# Nanobody variants against a helical site on a DUF190 domain-containing protein

A lysine projected from a helix of the target, a DUF190 domain-containing protein, placing a long, positively charged side chain beside a low surface of alanines, leucines and a glycine. The nanobody (VHH) reviewed here lay across that helix. All structures and outcomes were computed rather than measured, each effect coming from a comparison of predicted interfaces.

Target sequence: MRVSLLVFRLPSGTPNAEVGKFVKKLYGQATSSWGGKYTYRRPGLLDGVPHRKLLRGVVIVQRKDLAKVLAFLGEWKALVEVREIRPTVEDLQFLEKEPSAHGGGW

Starting nanobody: EVQLVESGGGLVQPGGSLRLSCAASGFTFEGAILSWVRQAPGKGLEWVATIVQVYNYIDYVDSVKGRFTISRDNAKKSLYLQMNSLRAEDTAVYYCAALLVGGKDDPEDRDYRGQGTLVTVSS

In silico complex, binder last:
Amino acid sequence: MRVSLLVFRLPSGTPNAEVGKFVKKLYGQATSSWGGKYTYRRPGLLDGVPHRKLLRGVVIVQRKDLAKVLAFLGEWKALVEVREIRPTVEDLQFLEKEPSAHGGGW
Amino acid sequence: EVQLVESGGGLVQPGGSLRLSCAASGFTFEGAILSWVRQAPGKGLEWVATIVQVYNYIDYVDSVKGRFTISRDNAKKSLYLQMNSLRAEDTAVYYCAALLVGGKDDPEDRDYRGQGTLVTVSS
């Protein structure tokens, strides 16, 4: 399994509202209905991608999924650094889990 | 409506070259993840190559590295695959594929694939 590390951030000066949207669209969000009586989760991009989040803005994915994450980050004009890494056993455990939502296929 | 139309397939001898083309319409070409996938007779789909405009991302399956070149022309809304040093194992139906990742305005991913073009590598 080939594994990529992504380190990314939004450009300086991005409005806080846009940062909030980016975070929710990438990582997902918990939402409420019925005036807060019910809580459910709206999936983000990474919910459909096998990944390990090390820190905010630092994510490990399989190389085969890298294009999908980069296309998303590019839409938000994120600054991105990418490295191929040798994964640990723990990293592989996260990457071998099934994603919660369908992320598209070929 | 979305269309992906492949062309340029045919019969070629081992060591030969072909250039595949894919004409795209009905979606934002520049924002798509564009790929070639292939299906050899009696086999499943195999990913071949991907190109994404942002960050100058291009990748290939190891078996075609150094022999195949993926490229795009945004003005013509076209994706290409230059195939050199062709081998018998490259015999397959080649499909153009586009993935539009969910984003700011459309939360759902959209996958599209053409009808394919046949490449036969044989003496």
């Amino acid at each position: 399994m080939r594994v990529s590390l992504l380190v990314f951030r939004l450009p300086s000066g991005t409005p806080n509202a846009e940062v909030g949207k980016f975070v929710k669209k990438l990582y997902g969000q918990a939402t409420s209905s019925w005036g807060g009586k019910y809580t459910y989760r709206r999936p983000g991009l990474l919910d459909g991608v096998p990944h390990r989040k090390l820190l905010r803005g630092v994510v490990i994915v399989q190389r085969k999924d890298l294009a999908k994450v980069l296309a998303f980050l590019g839409e938000w004009k994120a600054l991105v650094e990418v490295r191929e890494i040798r994964p640990t056993v723990e990293d592989l455990q996260f990457l071998e889990k099934e994603p919660s939502a369908h992320g598209g296929g070929w | 409506e979305v269309q992906l139309v492949e062309s340029g397939g045919g019969l070629v001898q081992p060591g030969g070259s072909l250039r595949l083309s894919c004409a795209a319409s009905g979606f934002t070409f520049e924002g798509a993840i564009l790929s070639w996938v292939r299906q050899a007779p009696g086999k499943g789909l195999e990913w071949v190559a991907t190109i994404v405009q942002v960050y100058n991302y291009i990748d290939y399956v190891d078996s075609v590295k150094g022999r195949f070149t993926i490229s795009r022309d945004n003005a013509k809304k076209s994706l290409y695959l230059q195939m050199n040093s062709l081998r018998a194992e490259d015999t397959a139906v080649y499909y153009c594929a586009a993935l539009l990742v969910g984003g700011k305005d459309d939360p759902e991913d959209r996958d599209y694939r053409g009808q394919g073009t046949l490449v036969t590598v044989s003496s």

Numbering is sequential along each chain and follows no antibody scheme. The lysine, target Lys68, formed a salt bridge with binder Asp109 in CDR3. In CDR2, binder Val52, Val54, Tyr55 and Tyr57 covered the stretch from target Leu66 to Val80, and binder Asp59 paired with target Arg63. CDR1 contributed Ile33. Each variant was compared with the parent sequence, meaning the best design up to that point.

## p.Ile33Val

Shortening this CDR1 residue was predicted to be beneficial, and the variant became the parent sequence. Binder Ile33 had touched target Ala67, Lys68 and Ala71. Valine kept only the Ala67 contact, while binder Leu99 in CDR3 gained one with target Lys68. Valine is branched like isoleucine but one carbon smaller, so it may have let the neighboring loop settle closer to the helix.

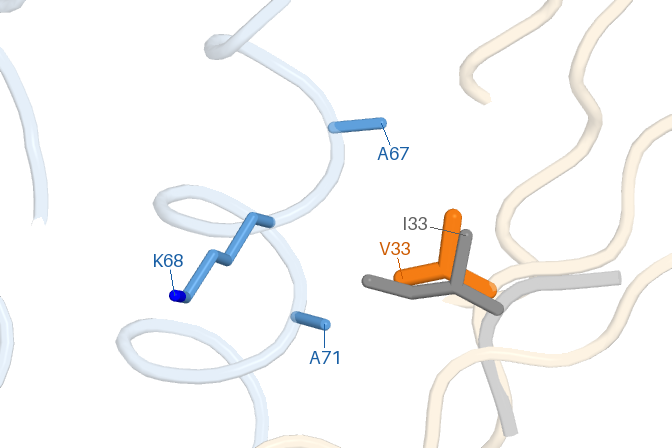
The p.Ile33Val change is shown with the old side chain in gray, the new one in orange, and target Ala67, Lys68 and Ala71 in blue. Throughout, dashed lines are the polar contacts of just the one model drawn; some don't hold up in repeat predictions, and the text doesn't count them.

## p.Asp109Tyr

With tyrosine at this CDR3 position, the variant ranked worse and was set aside. The salt bridge to target Lys68 gave way to ring contacts with target Leu45 and His102, and the backbone of binder Lys104 lost its hydrogen bond to target Glu75. The added aromatic surface apparently did not repay the loss of those polar interactions.

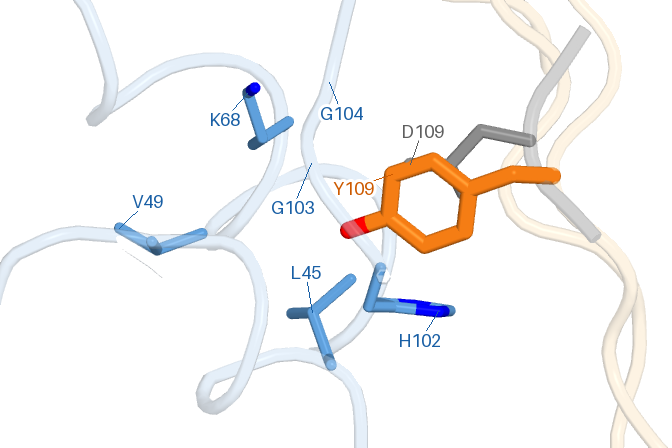
The p.Asp109Tyr change is shown among target Leu45, Val49, Lys68 and His102.

## p.Tyr57Phe + p.Asp106Gln

This variant was expected to be a stronger binder, and both changes entered the parent sequence. In CDR2, phenylalanine lay against target Leu66, Ala67 and Leu70 as tyrosine had, suggesting that this nonpolar patch had little use for a hydroxyl. Binder residue 106, in CDR3, made no lasting target contact as either aspartate or glutamine, and binder Val101 lost a contact with target Ala71. The contacts did not explain the gain, and neither change could be credited alone.

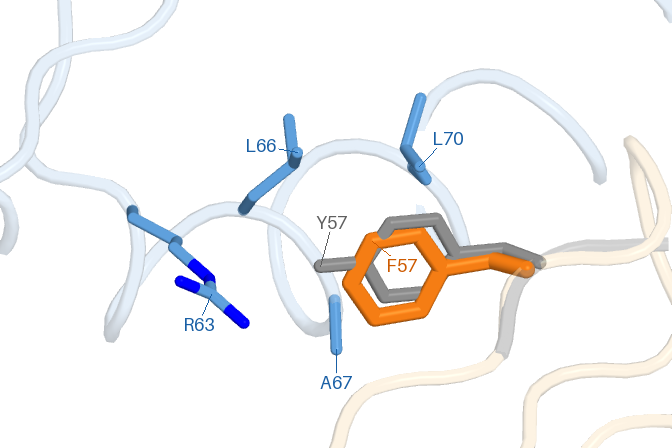
The p.Tyr57Phe change is shown beside target Arg63, Leu66, Ala67 and Leu70.

## p.Val52Trp

Tryptophan at this CDR2 position was computed to be highly unfavorable and was not kept. Binder Val52 had rested on target Ala67 and Ala71, whereas the variant could not be placed reliably on the target. Alanines let a partner come close to the helix backbone, which probably left too little room for an indole ring.

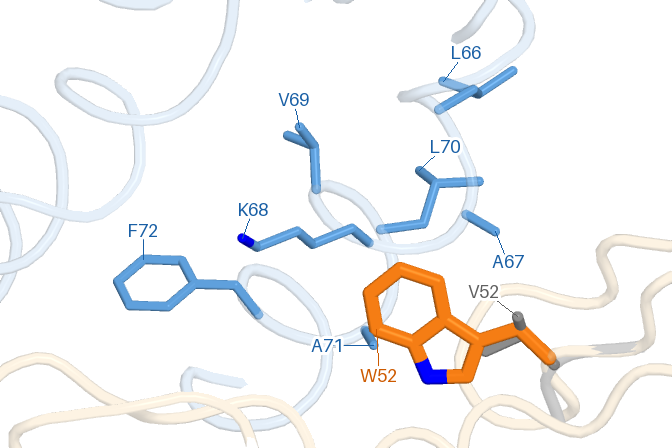
The p.Val52Trp variant is overlaid on the parent's pose, with target Leu66 through Phe72 drawn.

## p.Val33Phe

The variant with phenylalanine in CDR1 ranked far worse, so valine stayed. Binder Val33 had contacted target Ala67, and no dependable binding arrangement emerged with the ring in its place. Together with the advantage of valine over isoleucine, this suggested a tight size limit at binder position 33.

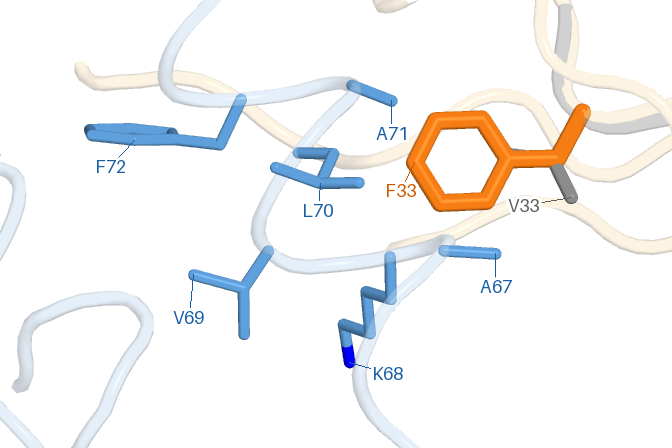
The p.Val33Phe variant is superimposed on the parent's pose beside target Ala67 through Phe72.

## p.Val54Thr + p.Lys104Asp

These changes, in CDR2 and CDR3 respectively, were predicted to be deleterious and were dropped. Threonine preserved valine's contact with target Gly74 and added a hydrogen bond to the backbone of target Leu70. Binder residue 104 left target Trp76 and, as aspartate, formed salt bridges with target Lys21 and Lys25.

The new contacts looked attractive and did not account for the result. Polar groups must shed water to pair up, a cost that may have outweighed the gain at either position.

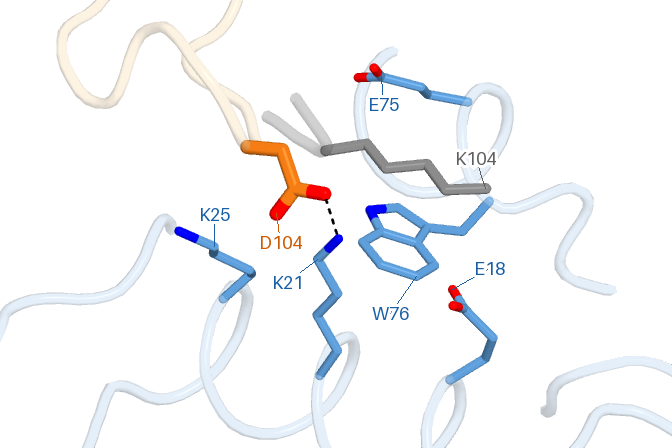
The p.Lys104Asp change is shown with target Glu18, Lys21, Lys25, Glu75 and Trp76.

## p.Tyr55Asp + p.Gly103Phe

This combination was expected to give a much weaker binder, and the parent sequence stood. In CDR2, binder Tyr55 had nestled among target Leu70, Leu73, Gly74, Ala78 and Val80, hydrogen bonding to the backbone around the end of the helix. Binder Gly103, in CDR3, had only grazed target Lys25 and Phe72.

The variant had no trustworthy placement. A short, charged side chain in a largely nonpolar niche could have been responsible, as could a bulky ring replacing a flexible glycine.

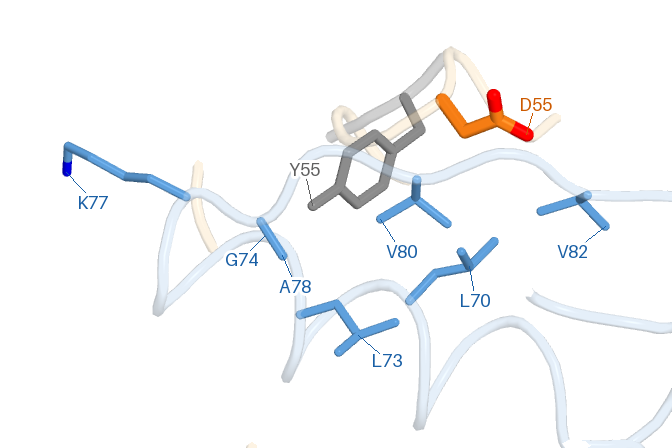
The p.Tyr55Asp change is shown near target Leu70, Leu73, Gly74, Ala78 and Val80.

## p.Val33Leu + p.Asp109Glu

Lengthening both side chains by a carbon was computed to be unfavorable, and neither change was retained. Binder Leu33 reached target Lys68 as well as Ala67, and binder Glu109 maintained the salt bridge to that lysine. Binder Val101 shifted from target Lys68 to Ala71. Crowding by leucine would fit the other results at position 33, although the more flexible glutamate may also have carried a cost.

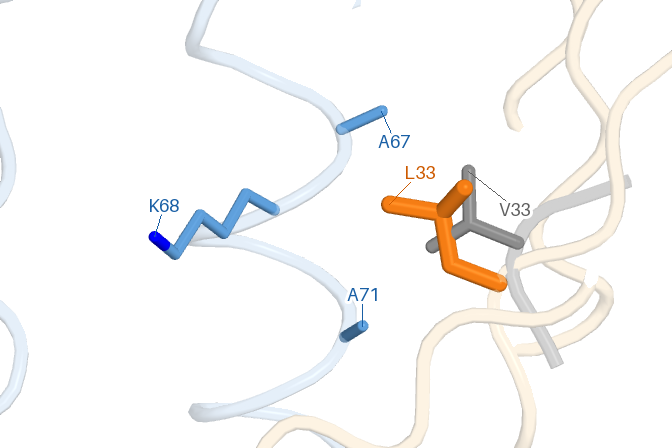
The p.Val33Leu change is shown against target Ala67, Lys68 and Ala71.

## p.Gln106Lys + p.Asp109Tyr

This pair of CDR3 changes ranked far worse and was discarded. Binder residue 106 still had no stable partner. Binder Tyr109 gave up the salt bridge with target Lys68 and instead leaned on target Gly104, hydrogen bonding to its backbone. Together the changes made the loop more positive, which may have suited the lysine-bearing surface poorly.

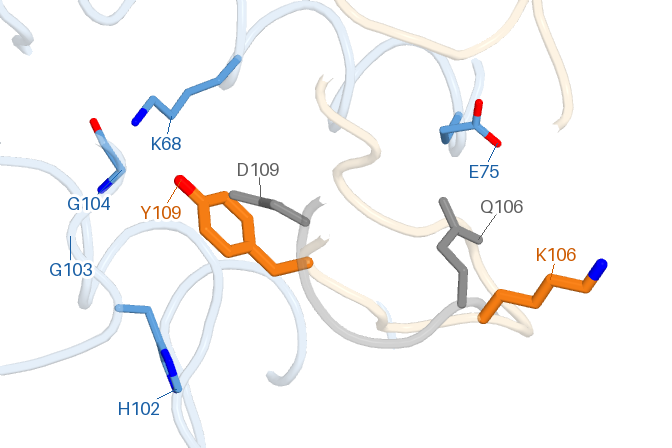
The p.Gln106Lys + p.Asp109Tyr changes are shown with target Lys68, Glu75 and His102 through Gly104.

## p.Tyr55Val + p.Asp59Gly

Changing these CDR2 residues together was predicted to be strongly deleterious, leaving the parent sequence unchanged. No reliable complex was obtained. Valine lacked the reach and the hydroxyl that binder Tyr55 had used around target Gly74 and Ala78, and glycine could not reproduce the salt bridge from binder Asp59 to target Arg63. Either loss may have mattered.

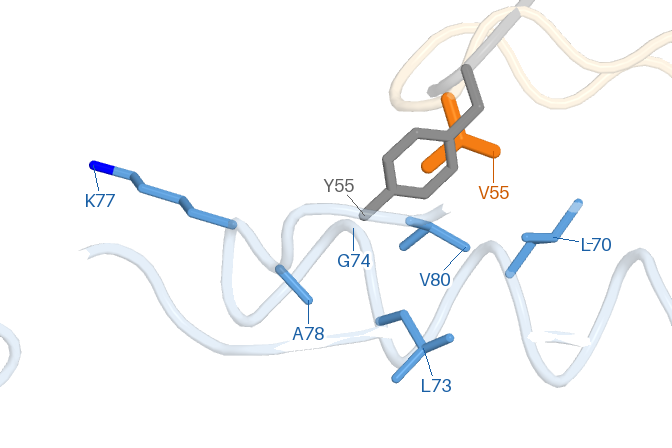
The p.Tyr55Val change is shown among target Leu70, Leu73, Gly74, Lys77, Ala78 and Val80.

## p.Phe57Leu + p.Asp109Tyr

The variant was expected to be a far weaker binder and was not carried forward. Its position on the target was too uncertain for new contacts to be read. It lacked both the CDR2 ring that had covered target Leu66, Ala67 and Leu70 and the CDR3 partner of target Lys68. Because p.Asp109Tyr had already been unfavorable alone, the result said little about leucine at binder position 57.

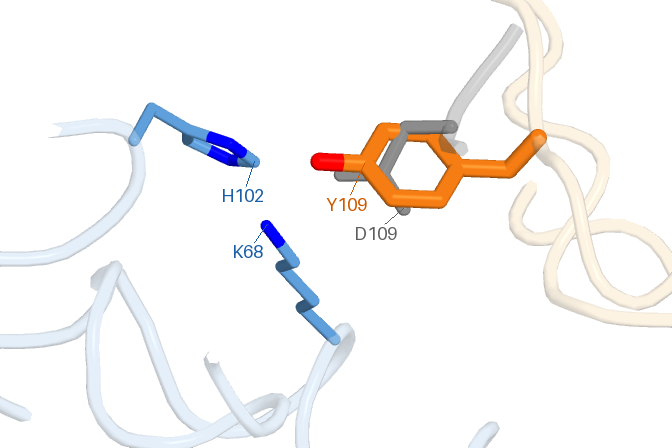
The p.Asp109Tyr change is shown near target Lys68 and His102, with the variant overlaid on the parent's pose.

## p.Val54Ser + p.Val101Tyr

These changes were computed to be very unfavorable, and both valines stayed. In CDR2, serine only brushed target Leu70 and Gly74, where valine had sat against the glycine. In CDR3, binder Tyr101 kept valine's contact with target Lys68 and extended to Leu45 and Ala71, but binder Leu99 lost its hold on the lysine. Thinner coverage of the glycine and displacement within CDR3 were both plausible causes.

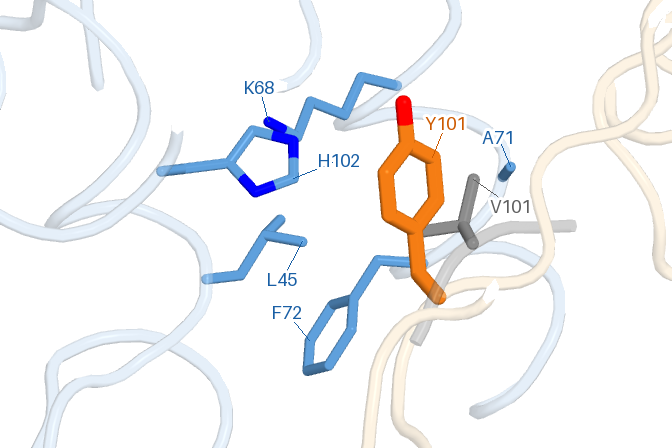
The p.Val101Tyr change is shown with target Leu45, Lys68, Ala71, Phe72 and His102.

## p.Leu99Trp

Tryptophan at this CDR3 position ranked worse than leucine and was not adopted. It retained the contact with target Lys68 and added target Leu45. However, the lysine lost both its contact with binder Val101 and its salt bridge with binder Asp109. The large ring seemed to gain surface at the expense of its neighbors.

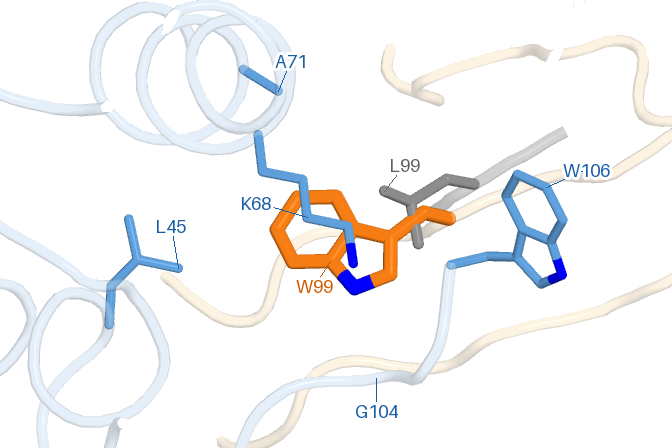
The p.Leu99Trp change is shown beside target Leu45, Lys68, Ala71, Gly104 and Trp106.

## p.Tyr55Gly + p.Phe57Tyr

This CDR2 pair was predicted to be severely deleterious, and the parent sequence was kept. Binder Gly55 made no persistent contact in place of tyrosine's packing and hydrogen bonds, while binder Tyr57 covered the same target residues as phenylalanine. Binder Val54 picked up target Val80, and binder Val52 lost target Ala71. The vacated niche at the helix end was the likelier cause, though glycine may also have loosened the loop.

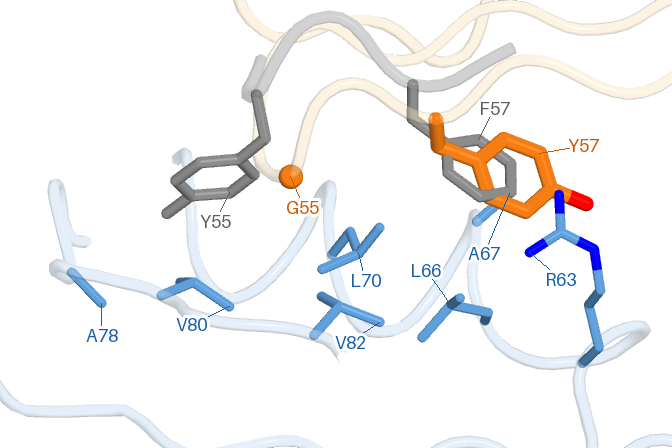
The p.Tyr55Gly + p.Phe57Tyr changes are shown with target Leu66, Ala67, Leu70, Ala78 and Val80.

## p.Tyr55Gln + p.Phe57Tyr

This combination was predicted to be neutral and did not replace the parent sequence. Binder Gln55 lay along target Leu70, Val80 and Val82, trading tyrosine's hydrogen bonds for one to the Val80 backbone. Binder Tyr57 kept the ring contacts and bonded to the backbone of target Arg63, a residue also engaged by the backbone of binder Ile58. Binder Val54 moved from target Gly74 to Leu70.

Only position 55 distinguished this variant from the preceding one, so glutamine served far better there than glycine. A long side chain able to bond to target backbone could apparently stand in for the ring, at least alongside binder Tyr57.

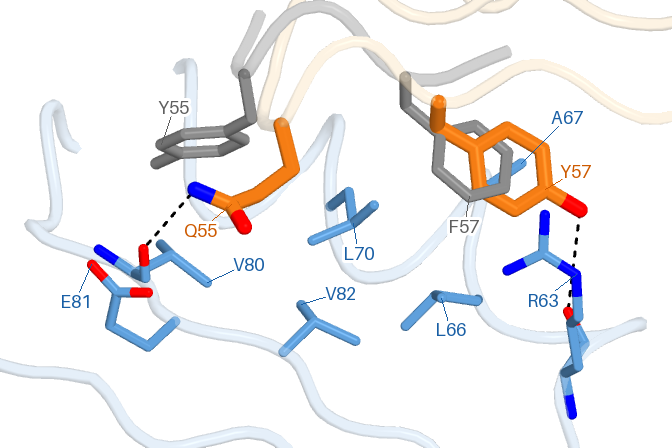
The p.Tyr55Gln + p.Phe57Tyr changes are shown with target Arg63, Leu66, Ala67, Leu70, Val80 and Val82.

## p.Thr50Met

Methionine at this CDR2 position ranked far worse, so threonine remained. Binder Thr50 had scarcely reached target Ala67, whereas methionine pressed against it. Binder Phe57 lost that alanine, binder Val52 slid from target Ala71 to Leu70, and binder Leu99 parted from target Lys68. The longer side chain probably wedged into space that its neighbors had been using.

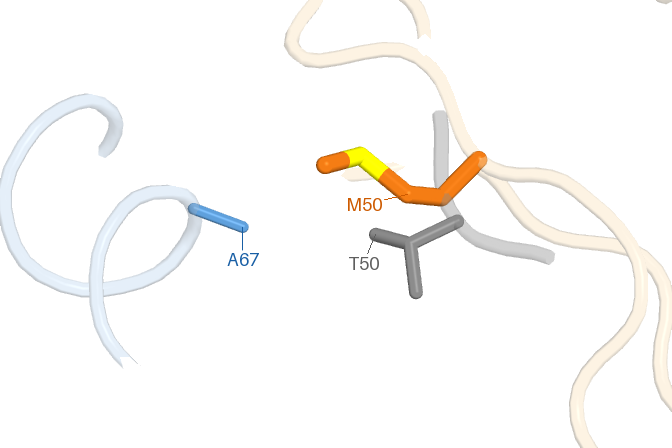
The p.Thr50Met change is shown next to target Ala67.

## p.Val52Leu

This variant ranked about the same as the parent sequence, which was retained. Valine in CDR2 had touched target Ala67 and Ala71, while leucine touched Leu70 and Ala71. Binder Val101 also gained a contact with target Ala71. Position 52 thus seemed to accommodate a modestly larger aliphatic group, although it had not accepted tryptophan.

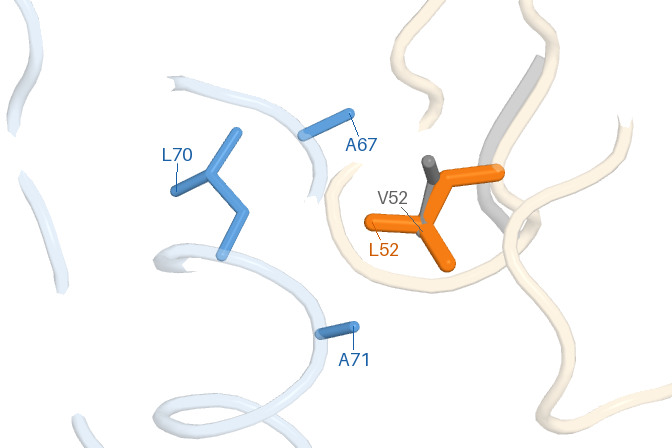
The p.Val52Leu change is shown against target Ala67, Leu70 and Ala71.

## Final design: p.Ile33Val + p.Tyr57Phe + p.Asp106Gln

The best design overall ranked far better than the starting nanobody, and its interface was predicted with moderate confidence.

Final sequence: EVQLVESGGGLVQPGGSLRLSCAASGFTFEGAVLSWVRQAPGKGLEWVATIVQVYNFIDYVDSVKGRFTISRDNAKKSLYLQMNSLRAEDTAVYYCAALLVGGKDQPEDRDYRGQGTLVTVSS

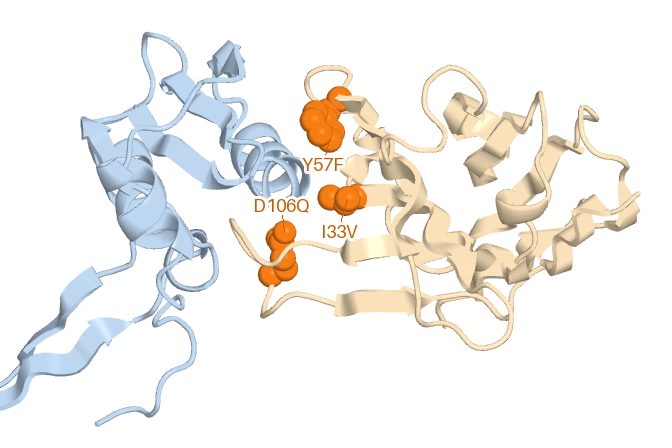
The whole final complex is shown with the target in pale blue, the binder in pale orange, and side chains that differ from the start as orange spheres.

The predictions favored compact side chains over target Ala67 and Ala71: valine at binder position 33, threonine at 50, and valine or leucine at 52. At the helix end, they favored a long, hydrogen-bonding residue at binder position 55, either tyrosine or, alongside Tyr57, glutamine. The best design also had binder Phe57 over target Leu66 and Leu70, binder Val54 over target Gly74, and binder Asp59 opposite target Arg63, although none of these positions was varied alone.

Around target Lys68, the preferred arrangement was binder Asp109 supplying the countercharge, with binder Leu99 and Val101 giving nonpolar cover. The predictions argued against replacing that aspartate with tyrosine, against large rings at binder positions 33, 52 and 99, and against methionine at 50. Short side chains at 55 also fared poorly, though always in combination with another change. Added bulk that made new contacts while displacing neighbors from this helix generally ranked below a close fit of smaller residues.